# Nanobody mutants against a Weeksellaceae helix-turn-helix protein

The site on this helix-turn-helix protein from Weeksellaceae poses a mixed chemical problem. Nonpolar side chains from its helices and loops lie beside the exposed backbone of its N-terminus, so a binder must cover a greasy surface without stranding polar groups away from water.

Target sequence: MLVSDTQILKLPQILKDEGRINLIKEFYEDTGIPKAWFSNVKNQEKRGRAFHFTAGQIQVILKVYNIDANWIFGIGTNVYRSGNKRLEKSL

Starting nanobody (VHH) sequence: QLQLVESGGGLVQAGGSLRLSCTASGSADIMGWFRQGPGKEREFVAVIFWRSGSTYYVDSVKGRFTISRDNAKNTLYLQMNSLKSEDTAVYYCAADRSESERGWRYWGKGTRVTVSS

All structures and outcomes here are computed predictions, and none is measured. Numbering is sequential along each chain and follows no antibody scheme.

In the starting model, binder Phe44, Val47, Tyr56 and Trp104 gather around target Phe73, while binder Ile30 and Phe49 meet target Leu2. Binder Asp96 and Ser98 hydrogen-bond to the target's N-terminal backbone, and binder Asp59 forms a salt bridge with target Arg81. Each mutant is built on, and compared with, the best design so far, called the parent.

## 1. Phe49→His

The Phe49→His mutant is a weaker predicted binder than the parent. Binder Phe49 rests against target Leu2, Ala55 and Ile58, whereas the mutant cannot be placed reliably. The smaller, more polar imidazole probably suits this aliphatic patch less well, and phenylalanine stays.

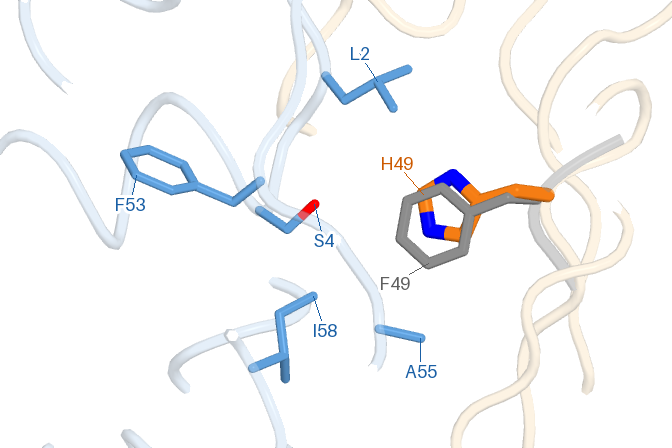
Phe49→His is overlaid on the parent's pose, with the old side chain gray, the new one orange, and target residues including Leu2, Ala55 and Ile58 blue. Each close-up shows one of several predicted models, with close polar atoms joined by dashes; the discussion ignores those that don't recur across predictions.

## 2. Glu101→Leu

Computationally, the binder carrying Glu101→Leu compares very unfavorably with the parent and is dropped. Binder Glu101 only grazes target Thr6, and the mutant has no dependable pose. So slight a contact does not explain so large a loss.

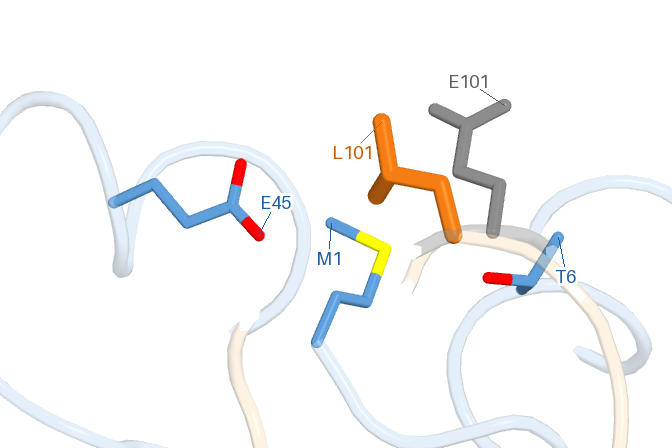
Glu101→Leu is overlaid on the parent's pose near target Met1, Thr6 and Glu45.

## 3. Phe49→Gln

The mutation Phe49→Gln brings a decline in predicted binding. Glutamine hydrogen-bonds to the backbone of target Phe53 and lies against target Thr54, replacing the ring's contacts with target Leu2, Ala55 and Ile58. The new polar bond apparently does not repay the lost nonpolar packing, and the parent stands.

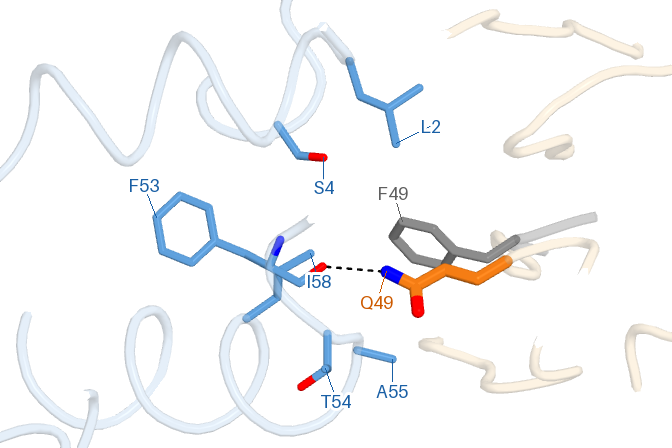
Phe49→Gln is shown with target Leu2, Phe53, Thr54, Ala55 and Ile58.

## 4. Phe49→Tyr and Glu101→Gly

With Phe49→Tyr and Glu101→Gly, the binder is predicted to rank below the parent, which is retained. Binder Tyr49 keeps target Leu2 and Ala55 but trades packing against target Ile58 for a hydrogen bond to target Ser4. Binder Gly101 forms a backbone-to-backbone hydrogen bond with target Met1. This mutant alone cannot separate the two effects.

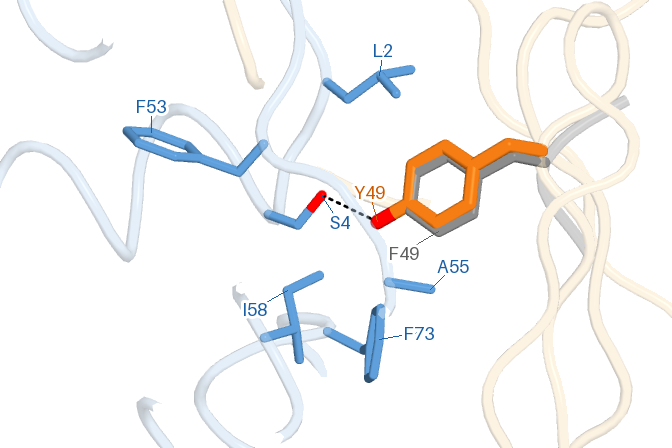
Phe49→Tyr is shown with target Leu2, Ser4, Ala55 and Ile58.

## 5. Glu101→Gly

For Glu101→Gly alone, predicted binding goes up. Where glutamate only brushes target Thr6, the glycine backbone hydrogen-bonds both to that residue and to the backbone of target Met1. Glycine's flexibility plausibly lets the loop approach the target's N-terminus. This mutant becomes the parent, and it points to Tyr49 as the liability in mutant 4.

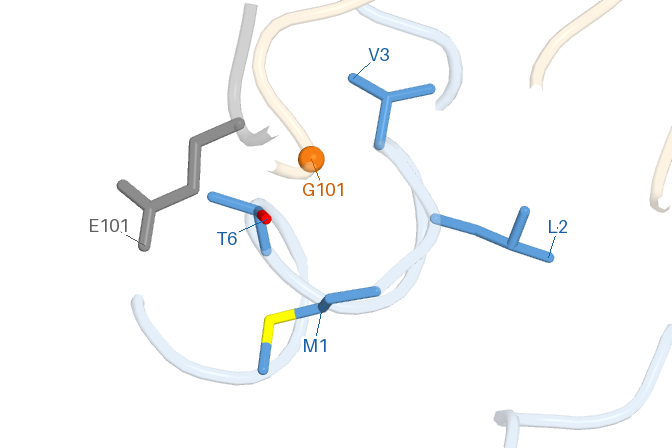
Glu101→Gly is shown with target Met1, Leu2, Val3 and Thr6.

## 6. Ser54→Arg and Ser98→Arg

The mutant with Ser54→Arg and Ser98→Arg is a much weaker predicted binder and is set aside. In the parent, Ser54 lightly touches target Ala55 and Ser98 pairs backbones with target Met1. The mutant gives no trustworthy pose. Two long cationic side chains may be hard to accommodate, but neither is tested alone.

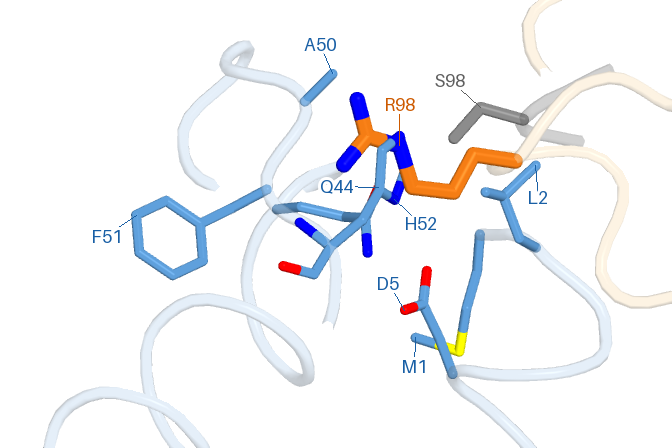
Ser98→Arg is overlaid on the parent's pose near target Met1, Leu2, Gln44 and His52.

## 7. Ile30→Phe and Phe49→Tyr

In the model, the binder carrying Ile30→Phe and Phe49→Tyr fares far worse than the parent, which stays. Both original side chains contact target Leu2, and the mutant's placement is uncertain. Tyr49 is already suspect, and a second ring near the same leucine may add crowding.

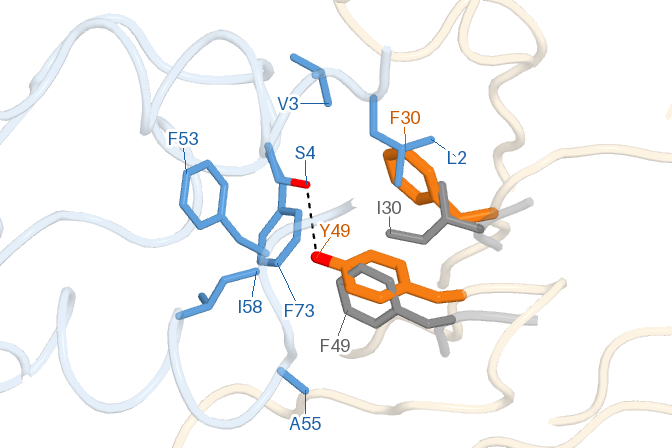
Ile30→Phe and Phe49→Tyr are shown with target Leu2, Ala55, Ile58 and Phe73.

## 8. Arg97→Ile and Glu99→Val

Introducing Arg97→Ile and Glu99→Val causes a steep decline in predicted binding, and neither is kept. Binder Arg97 skims target Met1 and Leu2, and binder Glu99 skims target Met1 and Glu45. Neither replacement holds a lasting contact. These marginal contacts explain little, though two β-branched, nonpolar residues might alter the loop's shape or solvation.

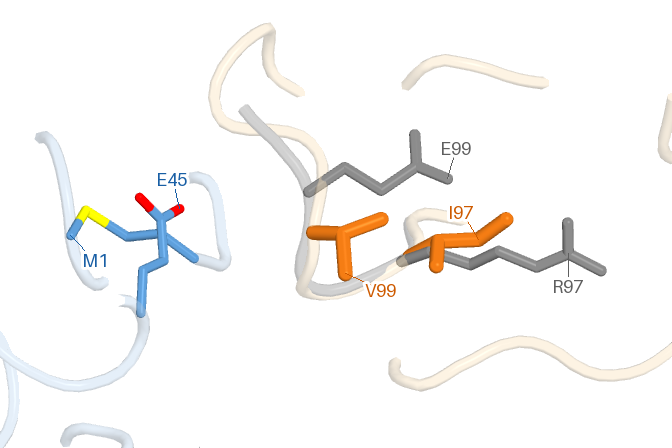
Arg97→Ile and Glu99→Val are shown with target Met1 and Glu45.

## 9. Val47→Thr and Ser98→Thr

With Val47→Thr and Ser98→Thr, the binder is expected to rank far below the parent and is discarded. Binder Val47 normally sits against target Phe73 and binder Ser98 bonds to the backbone of target Met1, but the mutant has no reliable pose. A hydroxyl beside the aromatic ring, a branch that constrains the loop, or both could be responsible.

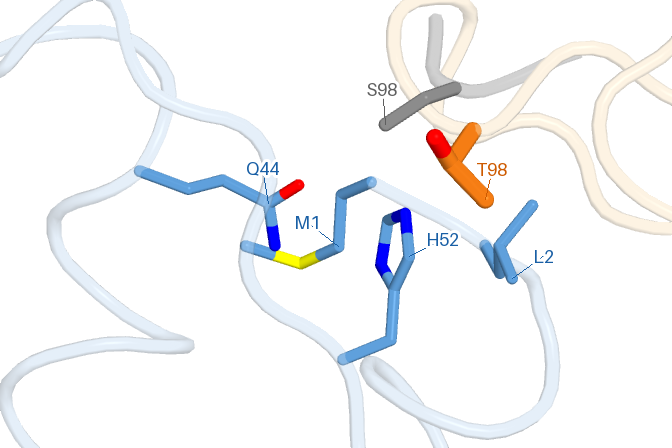
Ser98→Thr is overlaid on the parent's pose near target Met1, Leu2, Gln44 and His52.

## 10. Gly101→Ile

For Gly101→Ile, predicted binding falls sharply. The parent's glycine makes backbone hydrogen bonds to target Met1 and Thr6, while the mutant cannot be positioned with confidence. Together with the leucine result, this suggests that bulky nonpolar side chains suit position 101 particularly poorly. Glycine stays.

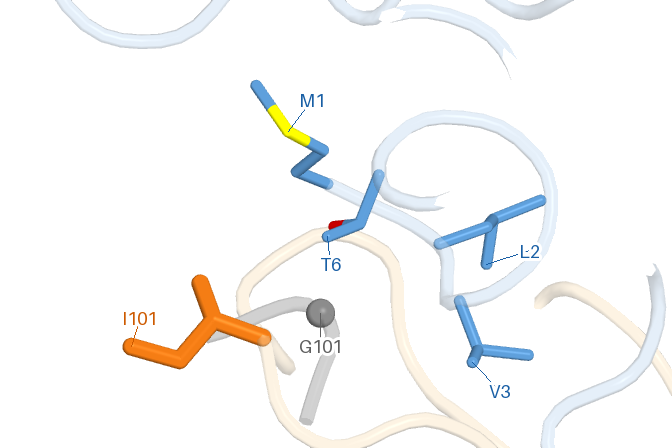
Gly101→Ile is overlaid on the parent's pose near target Met1, Leu2, Val3 and Thr6.

## 11. Ser52→Asp and Ser98→Gly

The mutant with Ser52→Asp and Ser98→Gly is a stronger predicted binder and becomes the parent. Binder position 52 has no persistent target contact before or after, and Gly98 preserves the backbone bond to target Met1. The pose shifts, and binder Asp29 gains a hydrogen bond to target His52. A more flexible loop may permit this adjustment, but the gain belongs to the pair.

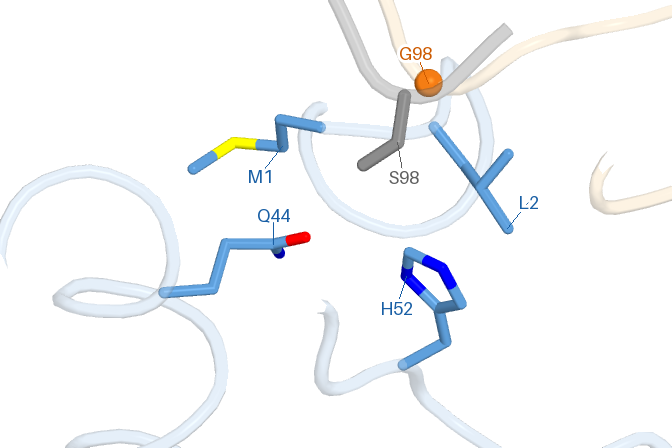
Ser98→Gly is shown with target Met1, Leu2, Gln44 and His52.

## 12. Ile30→Met and Ser54→Gly

Computationally, the binder carrying Ile30→Met and Ser54→Gly compares favorably with the parent, and both mutations are carried forward. Binder Met30 keeps isoleucine's contact with target Leu2 and also reaches target Phe73, while binder Phe49 regains packing against that leucine. Binder position 54 still only grazes target Ala55. Methionine's longer, unbranched chain offers a plausible explanation, although its effect is not isolated.

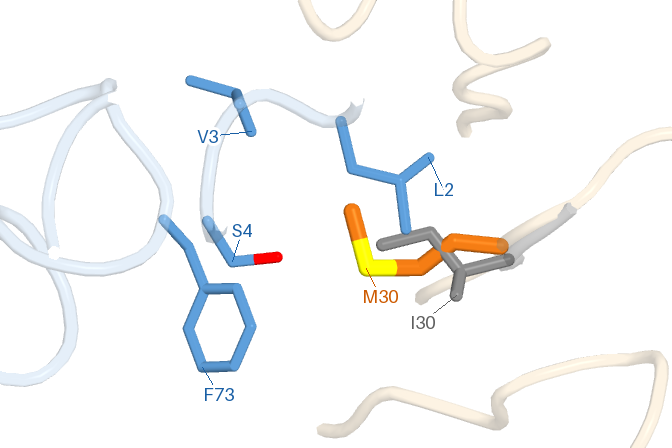
Ile30→Met is shown with target Leu2, Val3, Ser4 and Phe73.

## 13. Phe49→Gly and Trp104→Val

The mutations Phe49→Gly and Trp104→Val produce a large decline in predicted binding, and the parent stands. Binder Phe49 covers target Leu2, Ala55 and Ile58, while binder Trp104 lies against target Val3 and Phe73 and hydrogen-bonds to the latter's backbone. Neither replacement engages the target consistently.

The pose shifts, parting binder Tyr56 from target Phe73 and breaking the hydrogen bonds from binder Ser100 to target Met1 and Glu45. New packing by binder Asp29, Phe34 and Trp107 apparently cannot replace the aromatic side chains.

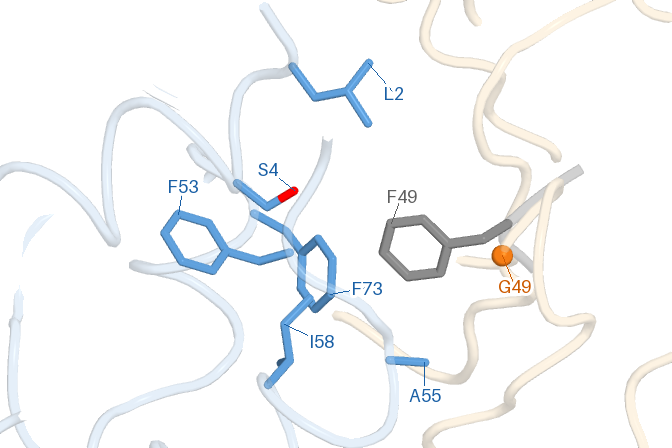
Phe49→Gly is shown with target Leu2, Ala55, Ile58 and Phe73.

## 14. Gly54→Ala and Ser100→Asp

With Gly54→Ala and Ser100→Asp, the binder is predicted to rank below the parent and is not kept. Binder Ala54 stays marginal to target Ala55. Binder Asp100 loses serine's hydrogen bonds to target Glu45 and the target Met1 backbone, and its carboxylate may repel that glutamate. Binder Gly101 recovers bonds to target Met1 and Thr6, but binder Met30 loses target Phe73. The contacts suggest, without proving, that position 100 matters more.

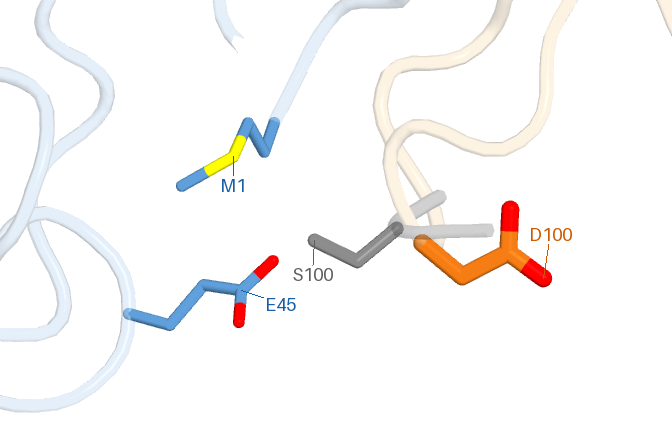
Ser100→Asp is shown with target Met1 and Glu45.

## 15. Asp29→Tyr and Gly103→Ser

For Asp29→Tyr with Gly103→Ser, predicted binding drops steeply, and the parent remains. Both positions go from glancing contact to closer packing, binder Tyr29 against target Leu2 and Ala50, and binder Ser103 against target Val3. Binder Ser100, however, loses its bond to the target Met1 backbone. Added bulk may disturb the fit around the target's N-terminus.

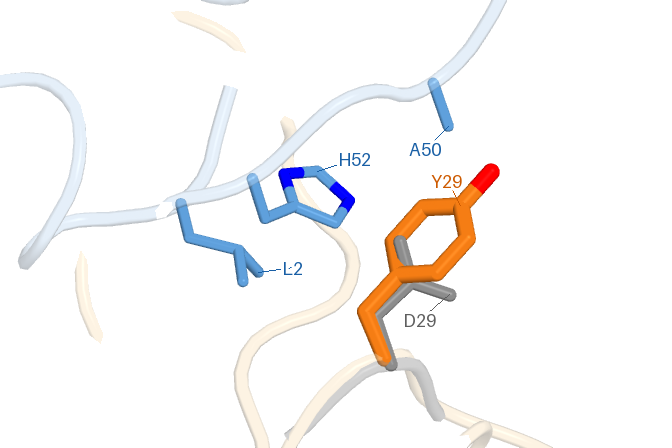
Asp29→Tyr is shown with target Leu2, Ala50 and His52.

## 16. Val47→Asp and Phe49→Asn

The mutant with Val47→Asp and Phe49→Asn is a far weaker predicted binder and is dropped. It adopts a different pose, in which binder Asp47 forms a salt bridge with target Arg47 in place of valine's contact with target Phe73. Binder Asn49 finds no stable partner. The polar pair probably cannot cover the original nonpolar patch, and a salt bridge elsewhere does not compensate.

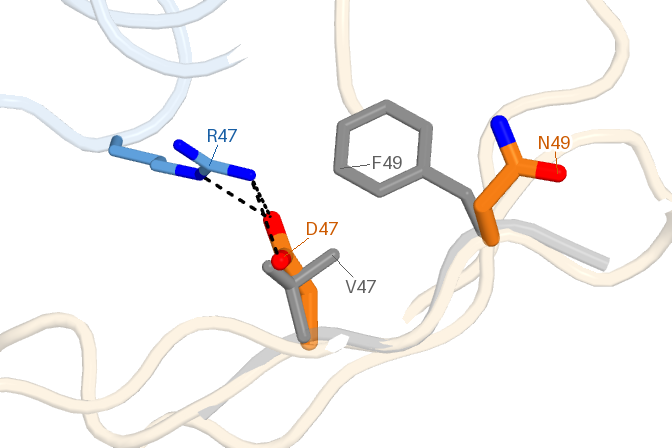
Val47→Asp and Phe49→Asn are shown with target Arg47, with the parent overlaid on the new pose.

## 17. Asp96→Trp and Gly103→Arg

In the model, the binder carrying Asp96→Trp and Gly103→Arg compares unfavorably with the parent, which is retained. Binder Asp96 contacts target Leu2 and hydrogen-bonds to the target Val3 backbone. Tryptophan lies against both and bonds to the target Met1 backbone instead, while binder Arg103 makes no lasting contact.

Binder Tyr56 and Trp107 gain packing, but binder Met30 loses target Phe73, and binder Gly98 and Ser100 lose their bonds to target Met1. These losses seem to outweigh the added contact.

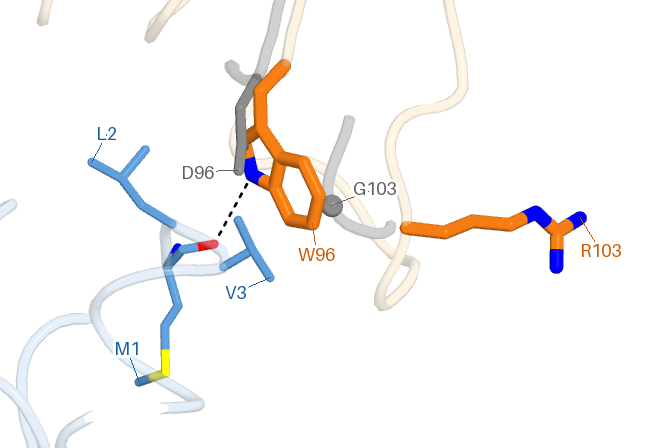
Asp96→Trp and Gly103→Arg are shown with target Met1, Leu2 and Val3.

## 18. Asp29→Val and Gly54→Val

Introducing Asp29→Val and Gly54→Val leads to a large decline in predicted binding, and neither is kept. Slight contacts become firmer, binder Val29 with target Leu2 and binder Val54 with target Ala55, and binder Trp107 gains target Ile75. The contacts do not account for the loss, though β-branching may strain these loops.

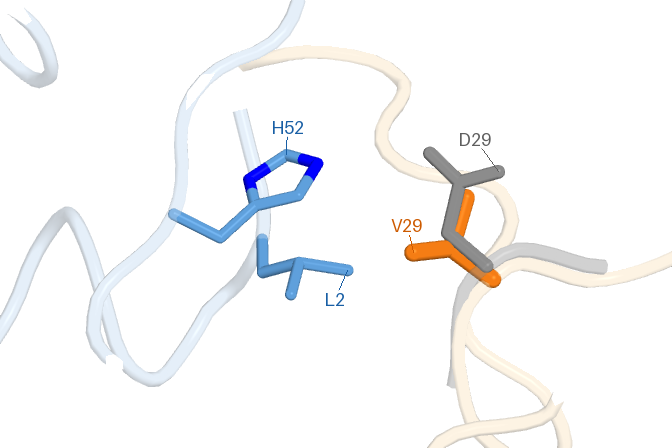
Asp29→Val is shown with target Leu2 and His52.

## 19. Gly98→Ser and Trp104→Phe

With Gly98→Ser and Trp104→Phe, the binder is expected to rank alongside the parent, which stays. Binder Ser98 keeps the backbone pairing, packs against target Met1 and Leu2, and adds hydrogen bonds to target Gln44 and the target Met1 backbone. Binder Phe104 still covers target Val3 and Phe73 but lacks the indole's hydrogen bond. Binder Trp107 gains target Ile75, while binder Ser100 loses its bonds to target Met1 and Glu45. Gains and losses appear to cancel.

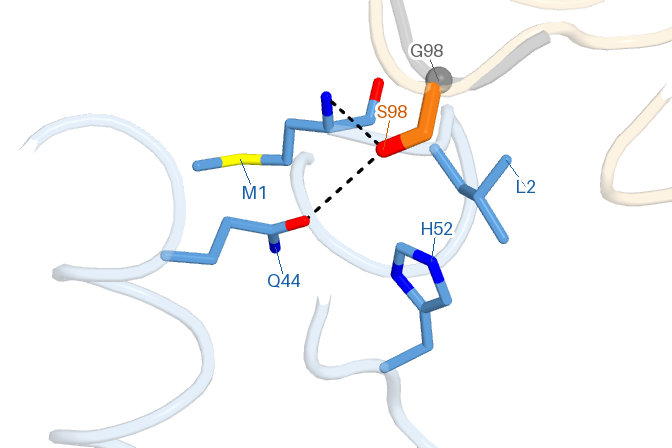
Gly98→Ser is shown with target Met1, Leu2, Gln44 and His52.

## The resulting design and the target's preferences

Mutant 12 is the best design overall. It carries Ile30→Met, Ser52→Asp, Ser54→Gly, Ser98→Gly and Glu101→Gly, ranks far above the start in predicted binding, and has a confidently modelled interface.

Final sequence: QLQLVESGGGLVQAGGSLRLSCTASGSADMMGWFRQGPGKEREFVAVIFWRDGGTYYVDSVKGRFTISRDNAKNTLYLQMNSLKSEDTAVYYCAADRGESGRGWRYWGKGTRVTVSS

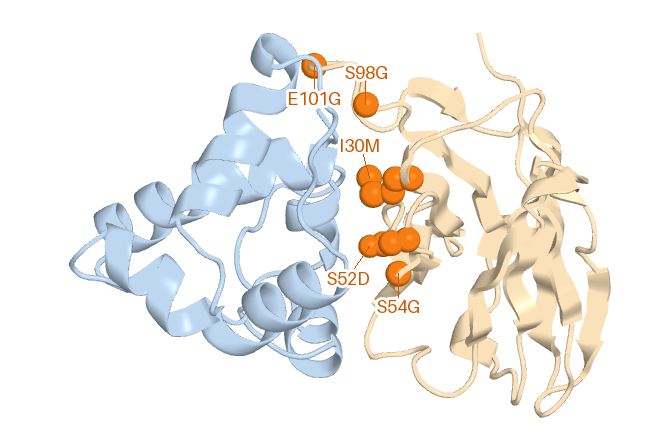
The final complex shows the target in pale blue and the binder in pale orange, with side chains that differ from the start as orange spheres.

The predictions favor a nonpolar enclosure for target Phe73, built from binder Met30, Phe44, Val47, Tyr56 and an aromatic residue at 104. Tryptophan serves there, and phenylalanine is comparable when paired with Ser98. Binder position 49 does best with phenylalanine against target Leu2, Ala55 and Ile58. Binder Phe34 on target Ile75 and binder Asp59 opposite target Arg81 complete the interface, although they, like binder Phe44 and Tyr56, are not varied.

At the target's N-terminus, the predictions favor small binder residues that make hydrogen bonds: Asp96 to the target Val3 backbone, Gly98 and Ser100 to the target Met1 backbone, and Ser100 also to target Glu45. Glycine at binder position 101 is the one improvement isolated by a single mutation.

The predictions disfavor polar replacements at binder position 49 and bulky nonpolar ones at 101. Paired mutations also argue against polarity at binder position 47, negative charge at 100, nonpolar residues at 97 and 99, and added bulk at 29, 54 or 103. Extra peripheral contact appears to be worth less than keeping the nonpolar core and the N-terminal hydrogen bonds intact.